User: The target is the bacterial dissimilatory sulfite reductase system component DsrT: MAIEQHLVKNKKKLLRQWFDMLAGSYPLETVRLLKKETNQFANPVGQTFLVAIGEILDEFLAQNSAEAMEPLLDKVIRIRAIQDFSPSSSLAFIFGLKTIARVVLEEELASGVVSREELSDFDRKVDGLALCAFDVYMRCRENLFQVRMTEVKNRTHRLLKRAEIIGEPGAGSE

The starting nanobody, numbered sequentially, is: QVQLQESGGGLVQPGGSLRLSCAASGTIASIPWMGWYRQAPGKERELVASILSDGTTFYAESVEGRFTISRDNVKNTLYLQMNSLKPEDTAMYYCRDILRGSWGQGTQVTVSS

Co-folded model of the target and the binder:
Amino acid sequence: MAIEQHLVKNKKKLLRQWFDMLAGSYPLETVRLLKKETNQFANPVGQTFLVAIGEILDEFLAQNSAEAMEPLLDKVIRIRAIQDFSPSSSLAFIFGLKTIARVVLEEELASGVVSREELSDFDRKVDGLALCAFDVYMRCRENLFQVRMTEVKNRTHRLLKRAEIIGEPGAGSE
Amino acid sequence: QVQLQESGGGLVQPGGSLRLSCAASGTIASIPWMGWYRQAPGKERELVASILSDGTTFYAESVEGRFTISRDNVKNTLYLQMNSLKPEDTAMYYCRDILRGSWGQGTQVTVSS
């Protein structure tokens, strides 16, 4: 409750640093593209990332369930899963909230306005979000594998039919 | 390492058409954001068109209505259909995996009488 209120007060800084961390996993010229432009033509992916992580942050600081955040996580993680990022590379930015919160709340932590116990509870909630994001990542990878296996199966079947190794499928379907 | 190779460029008269192709060494289904850029002599590279993995397309104002970007996952190829070509479209055209930052080698398009 109290730590989340302090973070909401500082949401603009929190969101900016979180976006910079997410974008920073890309090559330097890509980072510049993702950060520089609000134009949907020039930067549709950067806009998707920024809007989605802003919505995730709103739901997370409102202490909503990780399940409620799954559709928002999917918007970001789907792109990274398609790119063959490892689970750790795709999800590292989620754990980054712990570091960013400590930077943004440096004065509140030093003065004791936000306790170390409150910070520890926040860290556990971030861990829960990361576990939810891992489930989302695995679903995205499974879907990609299913699409790929279907394409391979269909191409192989057409090649075998063209070479006359197998006949037309009987009652079996594709 | 995904490699990209463009083809289909050439010399064409104003009003003509060309179709550029970009072949990838890996699967293009694994590239969520691809695009075509061009670089005219003495100018910076500029984004001409891009396509997302869900099929959404974006076009520069200067080419909208004349150029069509598409992708064919079966042939593993990105295309740029260029119609109603103008001398101003003369440039080296590059295919790009935009998030990874990978570029092709380019294919020259020259529009002149």

All structures and changes in binding here are predictions, not measurements.

What does S30T/F58P/R100Q do?

Expert: It is predicted to improve binding. In CDR1, threonine's extra methyl may help it settle against target I82 and L144, where serine only grazed the surface. In CDR2, P58 keeps target F41 but gives up Q40 and P44, while CDR3's position 100 stays peripheral. No edit can be credited alone, and together they form the new parent.

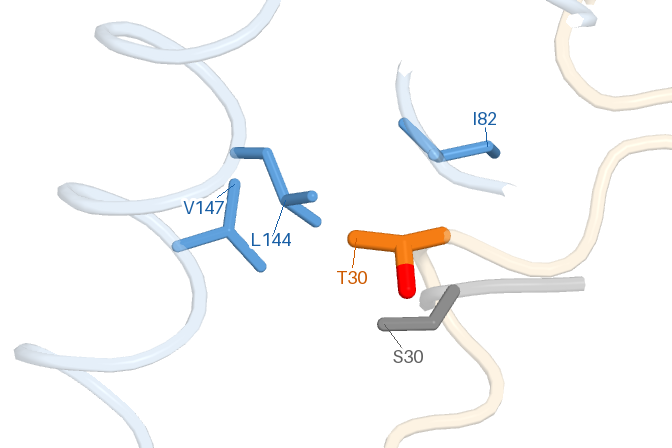
S30T near target I82, L144 and V147, with the old side chain gray, the new orange and target residues blue. Dashes in these pictures mark polar contacts in a single prediction; a bond that most other predictions lack is treated as absent in the text.

User: What about G26D/L99W/G101A?

Expert: Predicted affinity is far lower, and no reliable pose emerges. The parent's L99 nestles among target Y26, L34, V45 and Q83, with a backbone hydrogen bond to target T30. Tryptophan may be too bulky there, though replacing the flexible glycines could also matter.

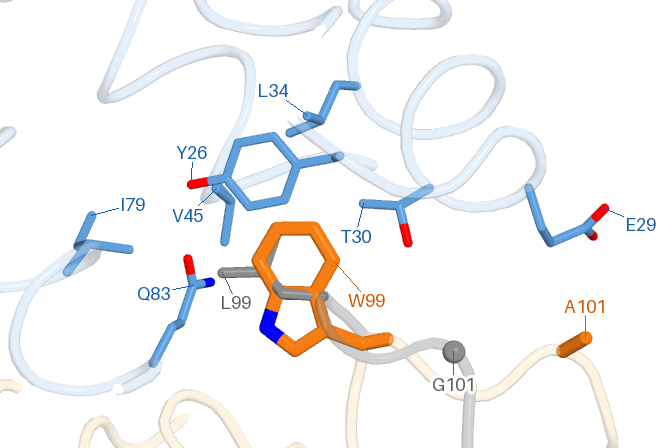
L99W/G101A near target Y26, T30, L34 and V45.

User: And R96P/Q100R in CDR3?

Expert: This step comes out far behind in the prediction. R100 gains a salt bridge to target D84, but P96 loses the one to E29. Binder W33 also loses target A42, and binder L99 loses L34, suggesting that proline distorts the loop and unsettles nearby packing.

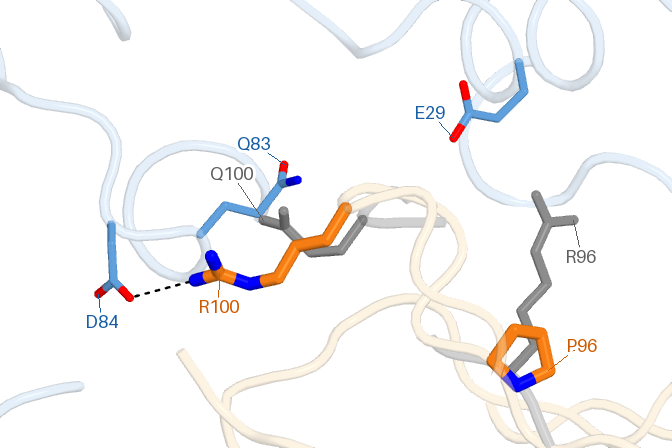
R96P/Q100R near target E29, Q83 and D84.

User: How does L52V/Y59W fare in CDR2?

Expert: It is strongly disfavored by the calculation. V52 keeps target P44 and adds V45, but W59 loses tyrosine's faint touch on F41. The framework's L47 and A60 also come off target F41, and binder W33 off A42, so the cost may lie in shifted packing nearby.

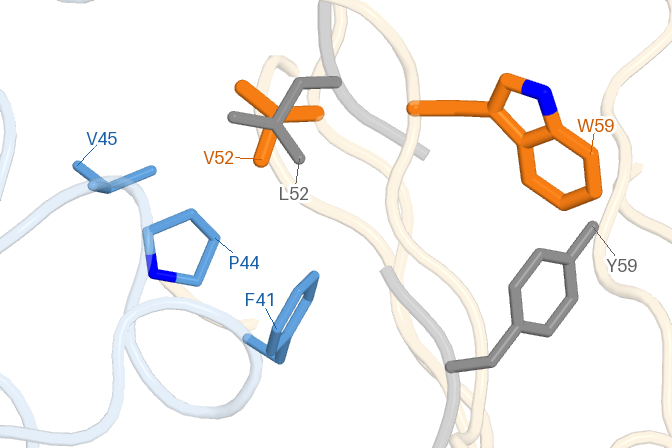
L52V/Y59W near target F41, P44 and V45.

User: What happens with W33M/L99H?

Expert: It underperforms badly in silico, with no dependable pose. The parent's W33, in CDR1, spreads across target L33 and the stretch from A42 to V45. Methionine lacks that broad ring, and histidine brings polarity into leucine's largely hydrophobic site; either could be responsible.

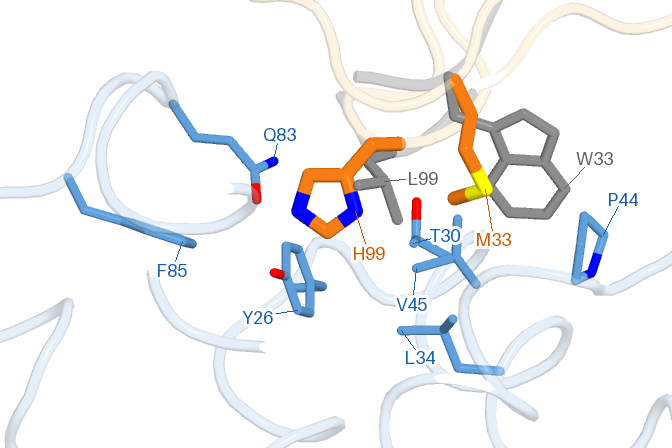
W33M/L99H laid onto the parent's pose, near target Y26, L34, P44 and V45.

User: And P58E/Y59N/G101D?

Expert: Predicted affinity is lower. The edited positions change their contacts little, but binder L52 leaves target P44 and binder R96 loses its salt bridge to E29. D101 lies near that glutamate, so repulsion between like charges is plausible.

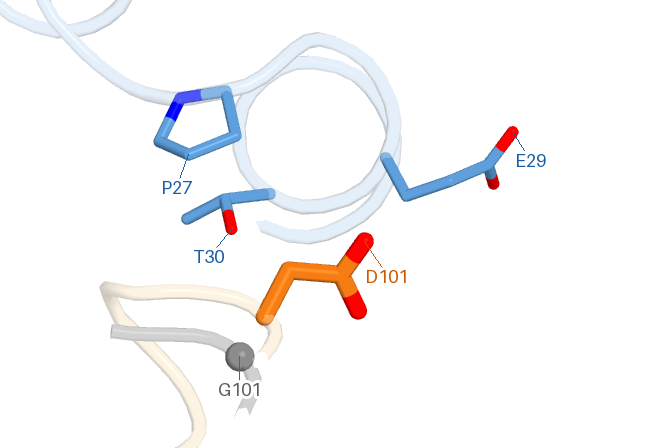
G101D near target P27, E29 and T30.

User: What does T30D/P32M/W33L do in CDR1?

Expert: It is predicted to impair binding severely, leaving no trustworthy pose. The parent's P32 rests on target I79, I82 and Q83. Swapping out both that rigid ring and W33's broad one, while adding a charge beside target I82, probably disrupts the loop's fit.

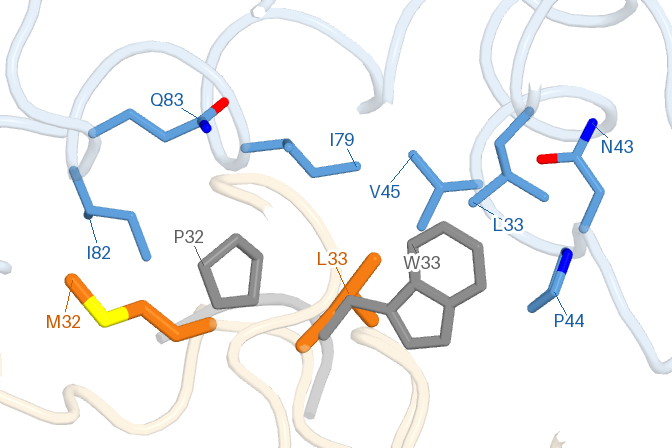
P32M/W33L laid onto the parent's pose, near target P44, V45, I79 and I82.

User: How about T30R/S53Y?

Expert: The pair comes out ahead in the prediction and becomes the parent. R30 trades threonine's contacts with target I82 and L144 for a salt bridge to D84. In CDR2, where serine made no lasting contact, Y53 lies against target R78, I79 and I82, a surface suited to an aromatic ring. Either or both may contribute.

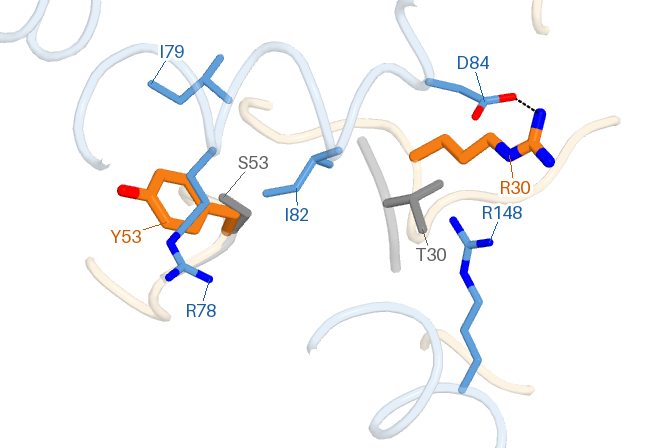
T30R/S53Y near target R78, I79, I82 and D84.

User: And R30S/Y53S/P58K?

Expert: The calculation disfavors it heavily. S30 hydrogen-bonds to target R148 but gives up the D84 salt bridge, and S53 merely brushes I82. K58 still meets target F41, so the serines are the likelier cause.

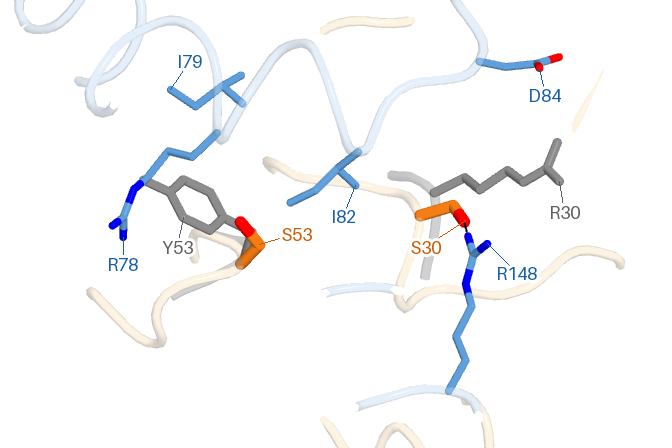
R30S/Y53S near target R78, I82, D84 and R148.

User: What about I31V/Y53F/P58Y?

Expert: Predicted affinity is about unchanged, so the parent stays. F53 keeps target R78 and I82 but loses I79, while Y58 adds P44 and a hydrogen bond to Q40. Binder position 31 remains marginal. Y53's hydroxyl seems dispensable, unless gains at 58 mask its loss.

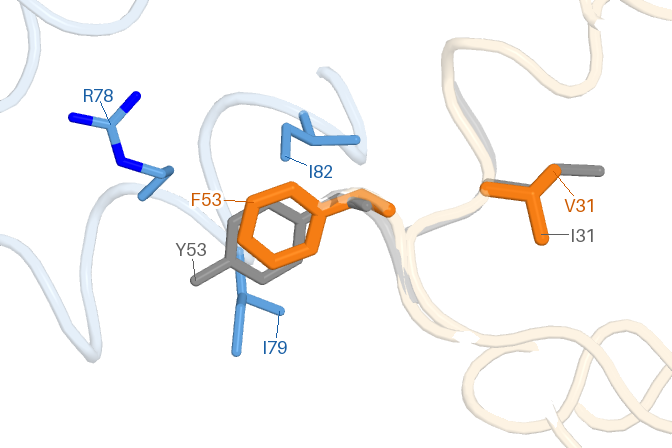
I31V/Y53F near target R78, I79 and I82.

User: How does P32S/R96E/I98Q fare?

Expert: It falls far behind in the prediction, without a credible pose. In this parent, R96 only grazes target E29, and I98 target T30 and L33. Still, E96 could repel E29, while small, polar serine probably replaces proline's packing on target I79 and I82 poorly.

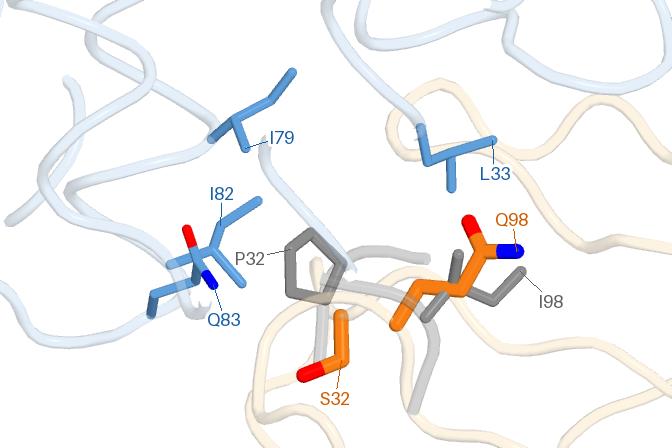
P32S/I98Q laid onto the parent's pose, near target L33, I79, I82 and Q83.

User: And Y53L/P58G?

Expert: Predicted affinity drops sharply. L53 keeps target I82 but loses R78 and I79, and G58 hardly reaches F41. Leucine may be a poor substitute for a flat ring, though glycine's lost packing and added flexibility could matter as much.

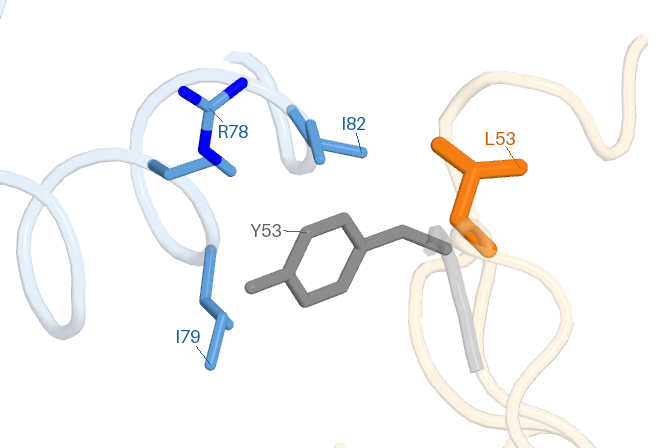
Y53L near target R78, I79 and I82.

User: What does Y53E/G101R do?

Expert: It greatly underperforms in silico, and no pose is convincing. Glutamate might pair with target R78, but would put a charge against the hydrophobic I79 and I82. Arginine also adds bulk where glycine just skimmed target T30.

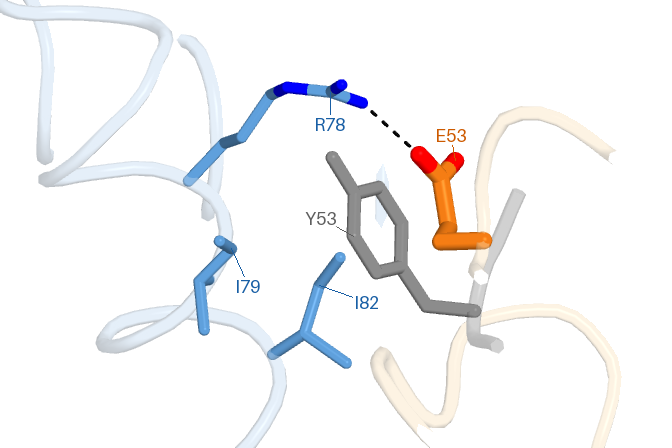
Y53E near target R78, I79 and I82.

User: How about A29Y/I31T/G101S?

Expert: It comes out roughly level in the prediction, and the parent is kept. Y29 reaches target L144 and R148, S101 hydrogen-bonds to target E29, and T31 stays peripheral. Binder R30 exchanges packing on target D84 for packing on I82 and hydrogen bonds to the I82 and Q83 backbone. The contacts don't explain why these additions bring no gain.

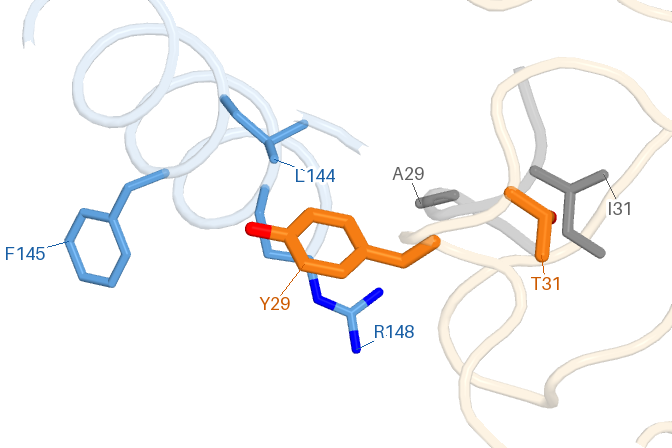
A29Y/I31T near target L144, F145 and R148.

User: And W33D/Y53S?

Expert: Binding is predicted to suffer greatly, with no reliable pose. Both aromatic rings give way to small polar groups, presumably leaving the hydrophobic patches around target V45 and I82 poorly covered.

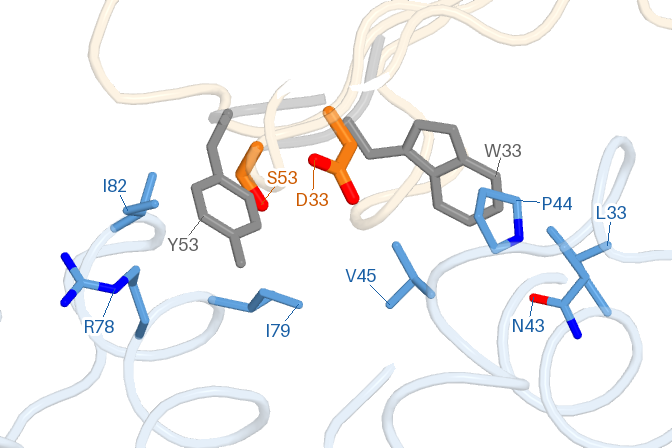
W33D/Y53S laid onto the parent's pose, near target P44, V45, R78 and I82.

User: Which design is best overall, and what does this target want?

Expert: The parent formed by T30R/S53Y is best. It differs from the start by S30R/S53Y/F58P/R100Q, with far higher predicted affinity and a confidently modelled interface: QVQLQESGGGLVQPGGSLRLSCAASGTIARIPWMGWYRQAPGKERELVASILYDGTTPYAESVEGRFTISRDNVKNTLYLQMNSLKPEDTAMYYCRDILQGSWGQGTQVTVSS

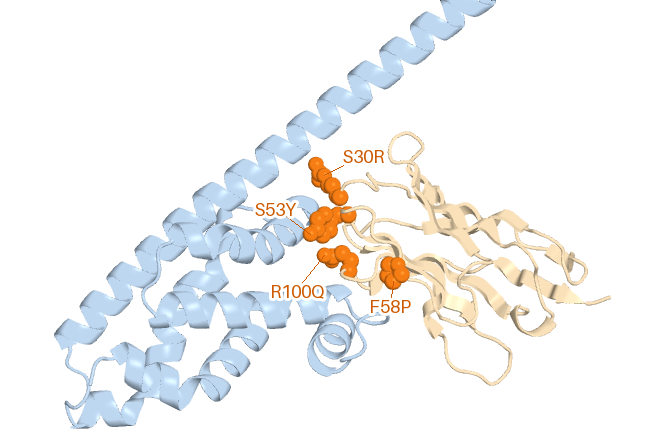
The final complex, with the target pale blue, the binder pale orange and side chains that differ from the start as orange spheres.

The predictions favor a largely hydrophobic binder core: broad W33 over target L33 and A42 to V45, compact P32 on target I79 and I82, and aliphatic L99 among target Y26, L34 and V45. They also favor an aromatic at binder 53 against target R78 and I82, alongside R30 pairing with target D84. Binder L47, P58 and A60 cover target F41, with tyrosine apparently tolerated at 58, while binder L52 meets target P44 and binder V74 meets target R155.

They disfavor replacing the core residues, losing the ring at 53, putting proline at 96 or placing acids near target E29. Each warning rests on combined edits, so the blame at any single position is an inference.